# Antibody recognition of a DUF5615 domain

The antibody Fv covered a surface of a cyanobacterial DUF5615 domain-containing protein where helices, loops and a strand lay close together. This surface offered hydrophobic side chains, exposed backbone groups and charges of both signs.

Target sequence: MRILFDQGTPAPLRRSLTAHVVSTAYEQGWSTVTNGDLIRLAEQQGFELLITTDTNLRYQQNLQERTIAILVLSTTSWPRIRAAADQVVEVVADLSAGDYCELRIP

Starting antibody: VH: QVQLVQSGAEVKKPGASVKVSCKAFGYTFTDHPIHWVRQAPGQGLEWVGWINPQVDLTRYAQKFQGRVTMTRDTSISTAYMELSRLRSDDTAVYYCARTRQYFLRILDSWGQGTMVTVSS VL: DIQMTQSPSSVSASVGDRVTIACQASQYISNKLNWYQQRPGKAPQLLIYKASNLQSGVPSRFSGSGSGTDFTLTINSLQPEDFATYYCQQGKTDPVTFGGGTKLEIK

Here is the predicted structure of the unmutated complex.
């Protein structure tokens, strides 16, 4: 998959997603883009999955008509995400177009 | 223990609507999407759609688009499927099923089924 | 849509036999194939998820194999309680689709 990380998603997570092509919002020049615009731009550029730490996304965006898959991580903490990296990899492998999943990280 | 308990059997006339409920027990309701699957008498399993209870997000099979609405009430851990403009070929047992956590299409627990009979 | 073709549609076997059931997807689905057992008058129950993983509480005489488009459910040492209909289901994408079912009758 072509995967986009938003600014809140720890970049080191890409080391666990080597089966995919990962880009960050920073690498795309989208560091200041709002989540609504980020989703639209990501779809336009052919990204298949957005990984975000914005736990308020469920309240801010109409997700019904989107083709990009979305994975929300419950924390910005790299140590906690690193400890759950195998679970992130497993969930990512299960996602398809238009899917939405919030992964609760302890 | 995980359990899904569905509302009782319904007898309806063509053109009516039916709303089936599915109450969840023994797990965190919002962590598991709910699928609806029907089975006509003597037939196989047919997917109707799913609802993700974390968000207001649904997906329906094309043949039901415009006739089915899936909702949930998280305060009572209950999912609903409403089917309108009923026809005789909607006669079936309707099952709710939850997904395995974080796997959106693995149906690891099923309700007991709700028979919906549509007859003139 | 991904069509699931299941064979045979029915099979008759004796207690102790080994039974295999085939399922073929019309498109590549990786390992995203699940198997369900449905006893008469009962809801389906998950047996196997992601082609080969046994659901908790399912006897080890059940196993699944395959990847891509071709999948198999195997029941070793068939028991009387295995009389049921078996369905495969692809979990790769919407719409979720099932095979037509295989009815297993015990001689």
């Amino acid at each position: 998959m072509r995967i986009l990380f938003d600014q809140g998603t720890p970049a080191p997570l890409r080391r666990s997603l080597t089966a995919h092509v990962v880009s960050t919002a920073y690498e795309q020049g989208w560091s200041t883009v709002t989540n609504g615009d980020l989703i639209r731009l990501a779809e336009q550029q052919g990204f298949e999955l957005l990984i975000t730490t914005d736990t308020n996304l469920r309240y801010q965006q109409n997700l019904q008509e989107r083709t990009i898959a979305i994975l929300v991580l419950s924390t910005t903490s790299w140590p906690r995400i690193r400890a759950a990296a195998d679970q992130v990899v497993e969930v990512v492998a299960d996602l398809s177009a238009g899917d939405y999943c919030e992964l609760r990280i302890p | 223990q995980v359990q899904l308990v569905q509302s009782g059997a319904e007898v309806k006339k063509p053109g009516a609507s039916v709303k089936v409920s599915c109450k969840a027990f023994g797990y965190t309701f919002t962590d598991h999407p709910i699928h609806w699957v029907r089975q006509a008498p003597g037939q196989g399993l047919e997917w109707v759609g799913w609802i993700n209870p974390q968000v207001d997000l649904t997906r329906y099979a094309q043949k039901f688009q415009g006739r089915v609405t899936m909702t949930r009430d998280t305060s009572i851990s209950t999912a609903y499927m409403e089917l309108s403009r009923l026809r005789s070929d909607d006669t079936a047992v309707y099952y709710c099923a939850r997904t395995r956590q974080y796997f959106l299409r693995i149906l690891d627990s099923w309700g007991q089924g709700t028979m919906v009979t549509v007859s003139s | 849509d991904i069509q699931m073709t299941q064979s045979p549609s029915s099979v008759s076997a004796s207690v102790g036999d080994r039974v295999t059931i085939a399922c073929q997807a019309s498109q590549y689905i990786s390992n995203k194939l699940n198997w369900y057992q449905q006893r008469p008058g009962k809801a389906p129950q998950l047996l196997i998820y992601k082609a080969s993983n046994l659901q908790s509480g399912v006897p080890s005489r059940f196993s699944g194999s395959g990847s891509g488009t071709d999948f198999t459910l195997t029941i070793n040492s068939l028991q009387p309680e295995d009389f049921a209909t078996y369905y495969c289901q692809q979990g790769k994408t919407d719409p979720v689709t099932f095979g037509g079912g295989t009815k297993l009758e015990i001689k």

All structures and changes in binding were predicted computationally, and none was confirmed by measurement. Numbering is sequential along each chain. Each mutant was made from, and compared with, the best design up to that point, called the reference.

## 1. Heavy Val55 and Asp56

Heavy valine 55 was changed to alanine and heavy aspartate 56 to tyrosine. The valine had nestled against target Arg58, Leu63 and Tyr100, while the aspartate grazed target Gln64. The mutant was predicted to perform far worse than the reference. It could not be placed reliably on the target. Lost valine packing was a plausible cause, though the bulky tyrosine may have contributed.

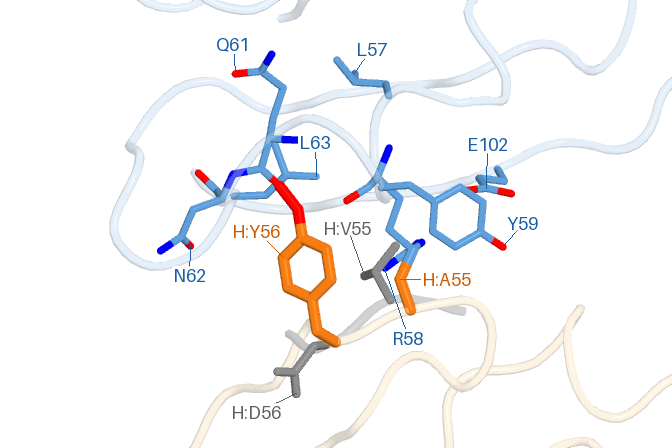
Heavy valine 55 to alanine and aspartate 56 to tyrosine, with old side chains gray, new ones orange and target residues, including Arg58 and Leu63, blue. Each close-up shows one of several predicted models, with close polar atoms joined by dashes; the text counts only contacts that most of the models share.

## 2. Heavy Asn52 and Leu104

Heavy asparagine 52 went to aspartate and heavy leucine 104 to tryptophan. The asparagine had hydrogen-bonded to the backbone of target Tyr100; the leucine had rested on target Asp99, its backbone bonded to target Asp94. In the model, this was a far worse binder than the reference. Its position was uncertain, and either the added charge or the larger ring could have been responsible.

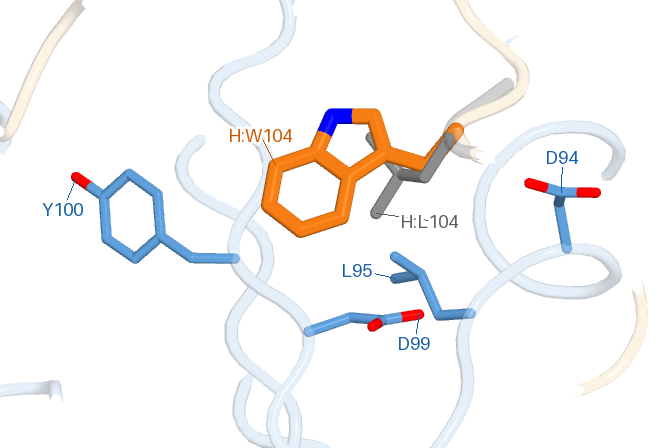
Heavy leucine 104 to tryptophan, laid onto the reference pose near target Asp94 and Asp99.

## 3. Light Thr93

Light threonine 93, which had no lasting target contact, was changed to alanine. The mutant seemed, by prediction, to bind about as strongly as the reference, which was retained. Alanine also stayed clear of the target, suggesting that the threonine hydroxyl contributed little.

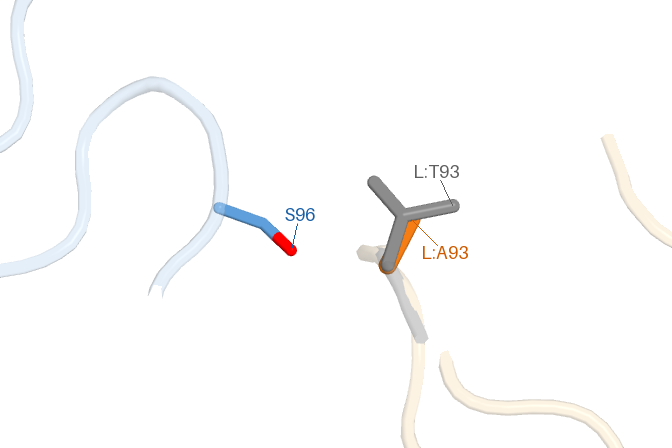
Light threonine 93 to alanine, near target Ser96.

## 4. Heavy Gln54

Heavy glutamine 54 was changed to leucine. From the second heavy-chain binding loop, CDR-H2, it had lain against target Glu102 and hydrogen-bonded to its backbone. The mutant was predicted to bind far better and became the reference.

Leucine gave up the hydrogen bond but packed against both target Arg58 and Glu102, probably using the hydrocarbon stems of these charged side chains. Elsewhere, heavy Tyr102 gained contact with target Cys101 and a hydrogen bond to the backbone of target Arg104, suggesting a closer fit along the strand.

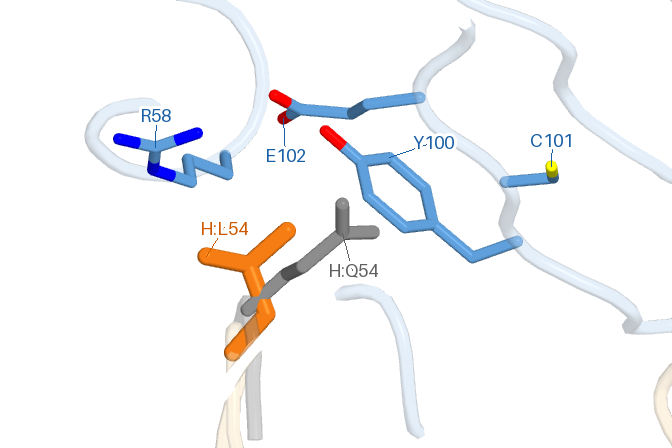
Heavy glutamine 54 to leucine, with target Arg58, Tyr100, Cys101 and Glu102.

## 5. Light Ser30

Light serine 30, in CDR-L1 and without a stable target contact, was changed to aspartate. The computed effect on binding was about neutral, and the swap was not kept. Aspartate found no partner either, so its charge presumably remained in solvent.

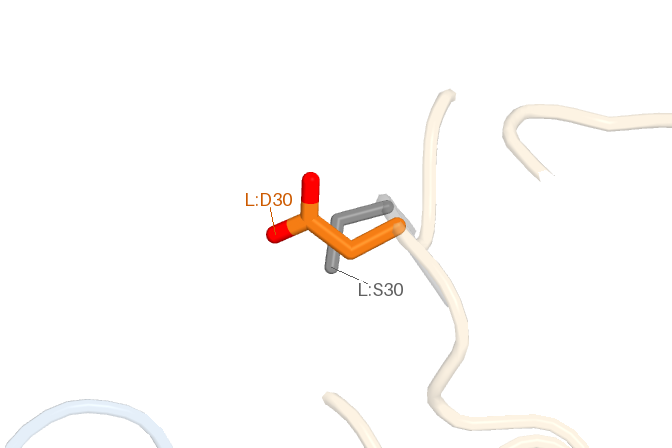
Light serine 30 to aspartate, with no target residue close enough to draw.

## 6. Heavy Asp31

Heavy aspartate 31, which formed a salt bridge from CDR-H1 to target Arg104, was changed to histidine. Predicted performance fell far below that of the reference. No dependable complex emerged. Histidine carries no negative charge at neutral pH, so loss of the bridge was the likely cause.

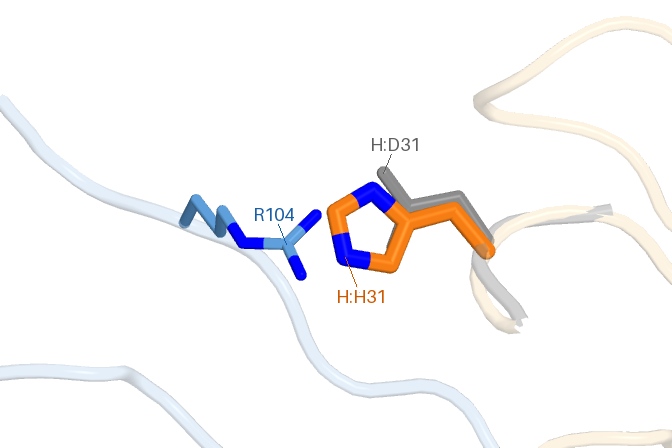
Heavy aspartate 31 to histidine, laid onto the reference pose beside target Arg104.

## 7. Light Thr93

Light threonine 93, which in the current reference brushed target Ser96, was changed to leucine. The mutant was modelled as a worse binder than the reference. Leucine made the same marginal contact, so the contacts did not explain the decline. Since alanine had been tolerated earlier, added bulk was one possibility.

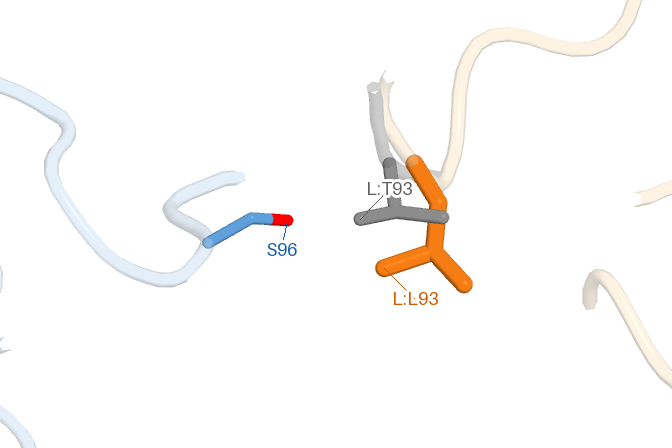
Light threonine 93 to leucine, near target Ser96.

## 8. Heavy Asp56 and Arg100

Heavy aspartate 56 and heavy arginine 100 were both changed to asparagine. The first had only grazed target Gln64; the second, in CDR-H3, had no persistent target contact. The mutant was expected to bind better than the reference, and both swaps were carried forward. Contacts were unchanged and offered no explanation. Removing the charges may have settled the loops, but neither swap could be credited alone.

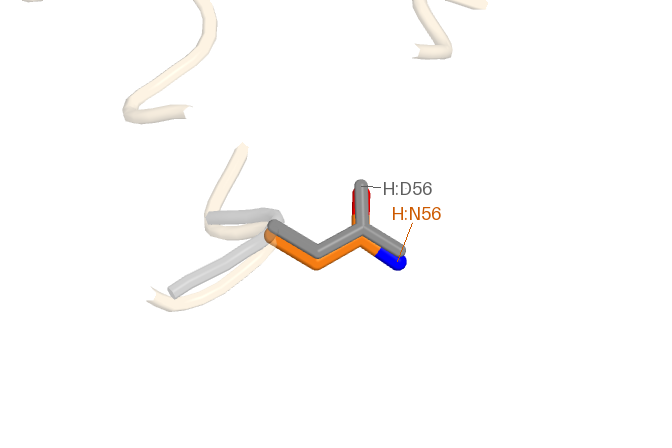
Heavy aspartate 56 to asparagine, with no target residue near enough to show.

## 9. Heavy Asn52 and Leu54

Heavy asparagine 52 went to lysine and heavy leucine 54 to glutamate. The asparagine had bonded to the backbone of target Tyr100, and the leucine had lain against target Arg58 and Glu102. In the prediction, the mutant appeared to bind less strongly than the reference.

Lysine touched target Tyr100 without the hydrogen bond. Glutamate formed a salt bridge with target Arg58 but sat near the like charge of target Glu102, while light Asp94 approached target Asp99. Repulsion and the lost bond probably outweighed the new bridge.

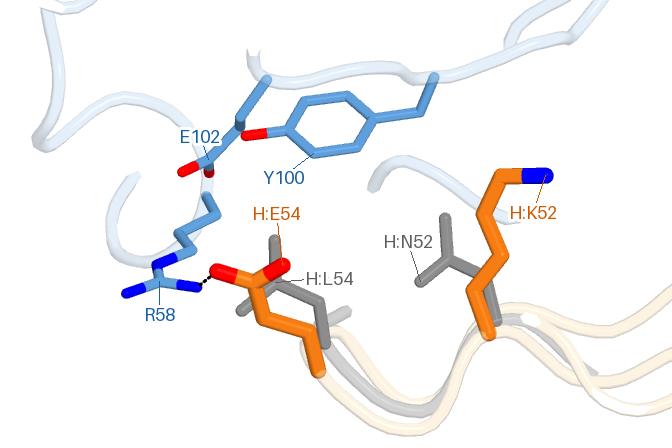
Heavy leucine 54 to glutamate and asparagine 52 to lysine, with target Arg58, Tyr100 and Glu102.

## 10. Heavy Leu57 and Arg105

Heavy leucine 57 went to isoleucine and heavy arginine 105 to lysine. The leucine had contacted target Leu63 and Gln64; the arginine had made a hydrogen bond to target Ser96 and a salt bridge to target Asp99. Versus the reference, the mutant was computed to bind worse.

Isoleucine kept only the contact with target Leu63, which heavy Val55 lost. Lysine kept the bridge but not the hydrogen bond. Even these conservative swaps shed contacts, perhaps because isoleucine branches nearer the backbone and lysine spans two partners less readily than arginine.

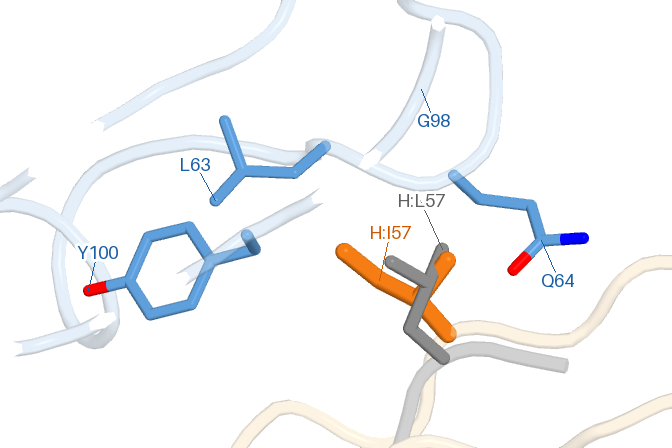
Heavy leucine 57 to isoleucine, with target Leu63, Gln64, Gly98 and Tyr100.

## 11. Heavy Asn52

Heavy asparagine 52, bonded to the backbone of target Tyr100, was changed to aspartate, this time alone. The predicted effect was severely detrimental, and no trustworthy pose resulted. Aspartate has nearly the same shape but is charged and lacks the amide's hydrogen-bond donor, so this site probably needed the amide's chemistry.

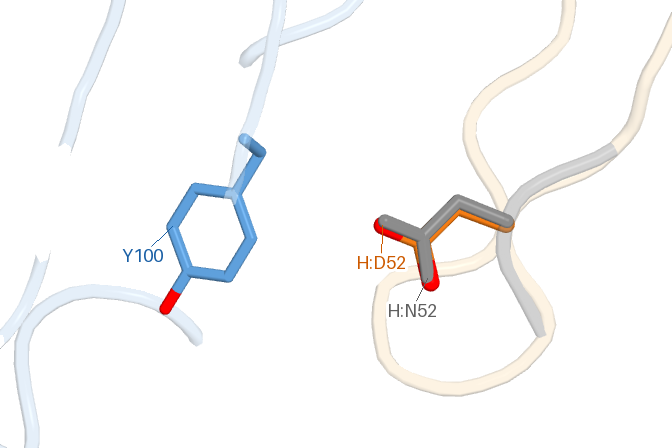
Heavy asparagine 52 to aspartate, laid onto the reference pose beside target Tyr100.

## 12. Heavy Asp31 and Arg105

Heavy aspartate 31 went to serine and heavy arginine 105 to tyrosine. The former had paired with target Arg104, the latter with target Asp99 and Ser96. The mutant performed far worse than the reference in the calculation. Its binding geometry was unresolved, plausibly because neither neutral replacement could sustain a salt bridge.

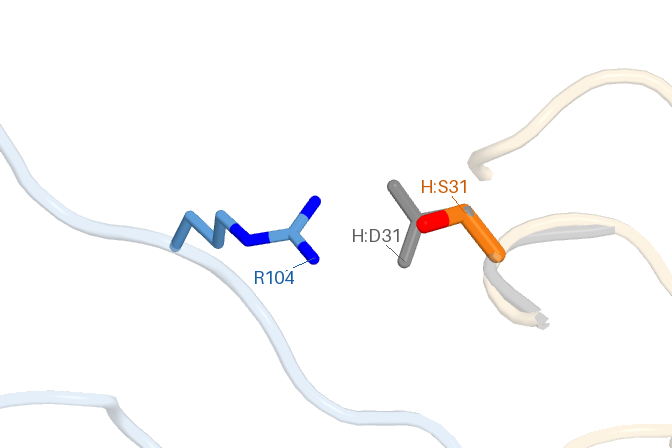
Heavy aspartate 31 to serine, laid onto the reference pose beside target Arg104.

## 13. Heavy Arg59 and Arg105

Heavy arginine 59, which skimmed target Gly98, went to glutamine, and heavy arginine 105, which held target Ser96 and Asp99, went to serine. The mutant was predicted to be a far worse binder than the reference. It had no reliable placement. Losing the bridge to target Asp99 was a likely factor, although the swaps were not separated.

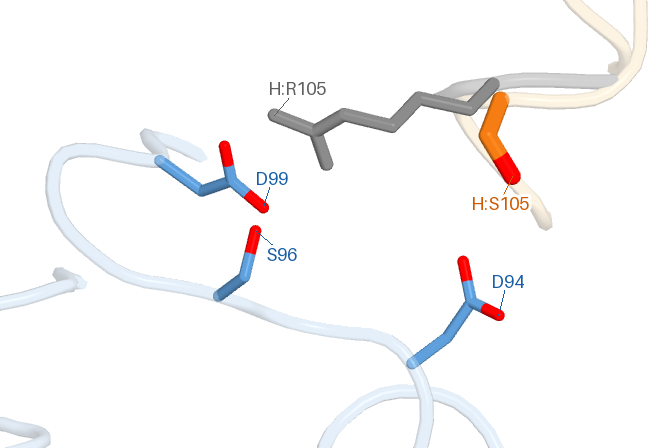
Heavy arginine 105 to serine, laid onto the reference pose near target Asp94, Ser96 and Asp99.

## 14. Heavy Pro33 and Thr99

Heavy proline 33, in CDR-H1, went to leucine and heavy threonine 99, in CDR-H3, to glycine. Neither had consistently touched the target. The model suggested stronger binding than the reference, and both swaps were kept.

The new residues also lacked lasting target contacts, and light Asp94 moved near the like charge of target Asp99, so contacts did not account for the gain. Enlarging one side chain while removing another may have helped the loops fit together.

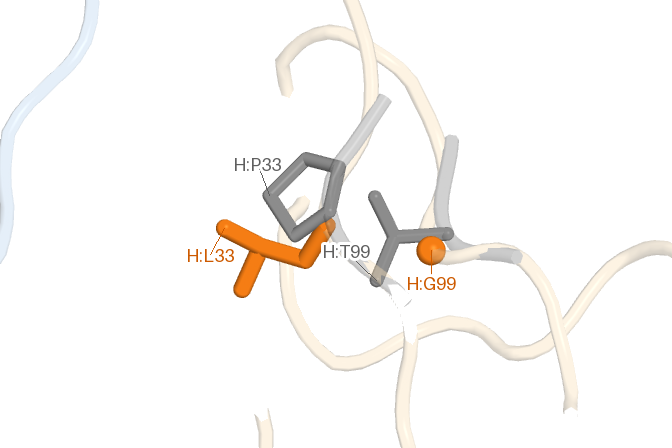
Heavy proline 33 to leucine and threonine 99 to glycine, with no target residue close enough to draw.

## 15. Heavy Gln101

Heavy glutamine 101, in glancing contact with target Cys101 and Arg104, was changed to glutamate. Versus the reference, predicted binding was far worse. The complex could not be modelled with confidence. Despite the nearby target arginine, a carboxylate may have been costly to strip of water or may have disturbed CDR-H3.

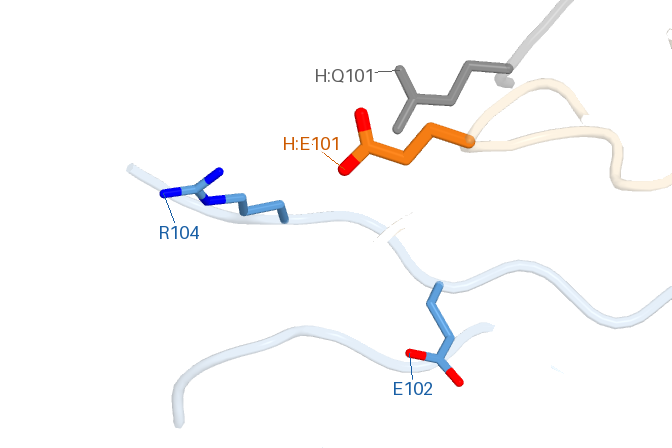
Heavy glutamine 101 to glutamate, with target Glu102 and Arg104.

## 16. Heavy Gln101 and Phe103

Heavy glutamine 101 went to aspartate and heavy phenylalanine 103 to histidine. The glutamine had brushed target Cys101 and Arg104, and the phenylalanine had lain on target Glu90 and Asp94 in a helix. The computed effect was strongly detrimental.

Histidine kept both helix contacts, but aspartate held none steadily. Heavy Tyr102 lost target Cys101 and its bond to the target Arg104 backbone, picking up target Gln87 instead. Together with mutant 15, this suggested that an acid at heavy position 101 unsettled the loop, though histidine may have contributed.

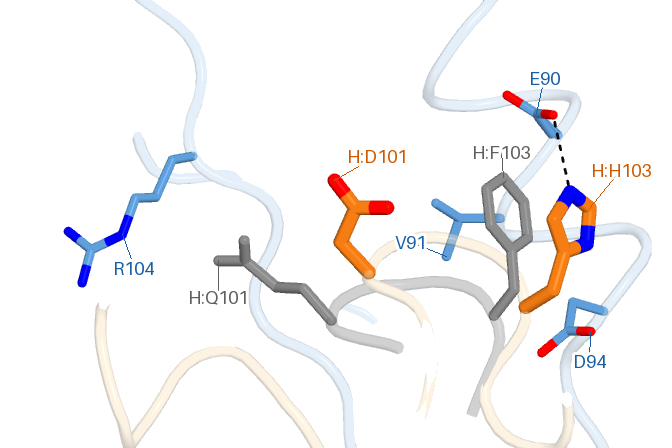
Heavy phenylalanine 103 to histidine and glutamine 101 to aspartate, with target Glu90, Val91, Asp94 and Arg104.

## 17. Heavy Val55 and Arg59

Heavy valine 55 went to glutamine and heavy arginine 59 to tyrosine. The valine had sat among target Arg58, Leu63 and Tyr100; the arginine by now hydrogen-bonded to the backbones of target Gln64 and Arg66. The mutant was predicted to perform far worse than the reference. No convincing pose was found. A polar group in a greasy niche, the loss of arginine's bonds, or both could have been responsible.

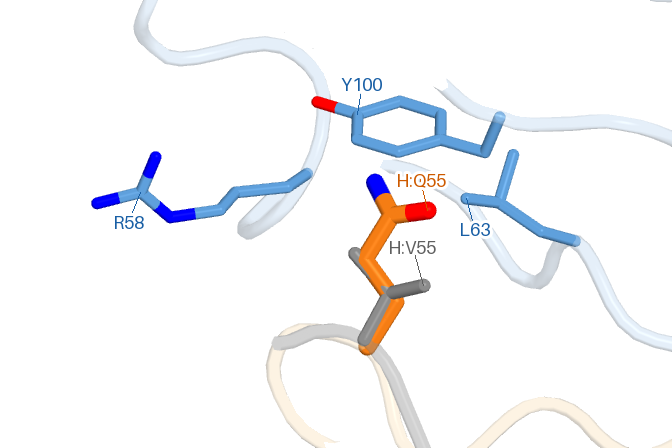
Heavy valine 55 to glutamine, laid onto the reference pose among target Arg58, Leu63 and Tyr100.

## What the target wanted from a binder

Mutant 14 was the best design overall, predicted to bind far better than the start. It carried five heavy-chain swaps: proline 33 to leucine, glutamine 54 to leucine, aspartate 56 to asparagine, threonine 99 to glycine and arginine 100 to asparagine.

Final antibody: VH: QVQLVQSGAEVKKPGASVKVSCKAFGYTFTDHLIHWVRQAPGQGLEWVGWINPLVNLTRYAQKFQGRVTMTRDTSISTAYMELSRLRSDDTAVYYCARGNQYFLRILDSWGQGTMVTVSS VL: DIQMTQSPSSVSASVGDRVTIACQASQYISNKLNWYQQRPGKAPQLLIYKASNLQSGVPSRFSGSGSGTDFTLTINSLQPEDFATYYCQQGKTDPVTFGGGTKLEIK

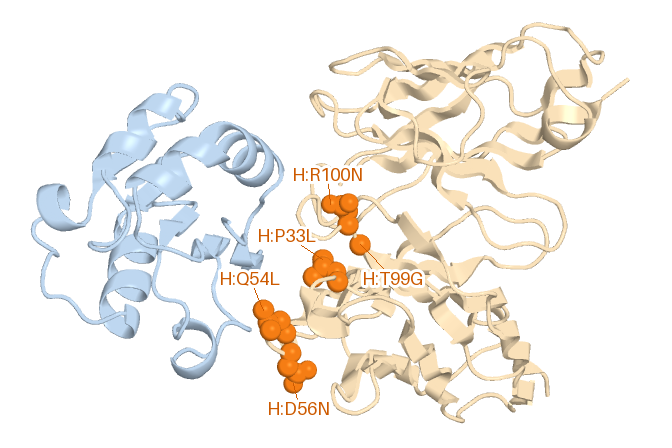
The final complex, with the target pale blue, the antibody pale orange and side chains that differ from the start as orange spheres.

The heavy chain carried most of the interface. The predictions favored aliphatic side chains at heavy positions 54, 55 and 57, against the patch around target Arg58, Leu63 and Tyr100, with heavy Leu54 the clearest single gain. They also favored an acid at heavy position 31 opposite target Arg104, arginine at heavy position 105 opposite target Asp99 and Ser96, and neutral amides at heavy positions 52 and 101. Heavy Tyr102, Phe103 and Leu104 supplied further packing and heavy Arg59 bonded to the target backbone, though none was varied alone.

The predictions disfavored acids at heavy positions 52 and 101, loss of either salt bridge, and leucine at light position 93. Paired swaps that put a smaller or polar residue at heavy position 55, or a charge at heavy position 54, also fared worse. Two pairs with little or no target contact improved predicted binding, suggesting that residues supporting the loops mattered too.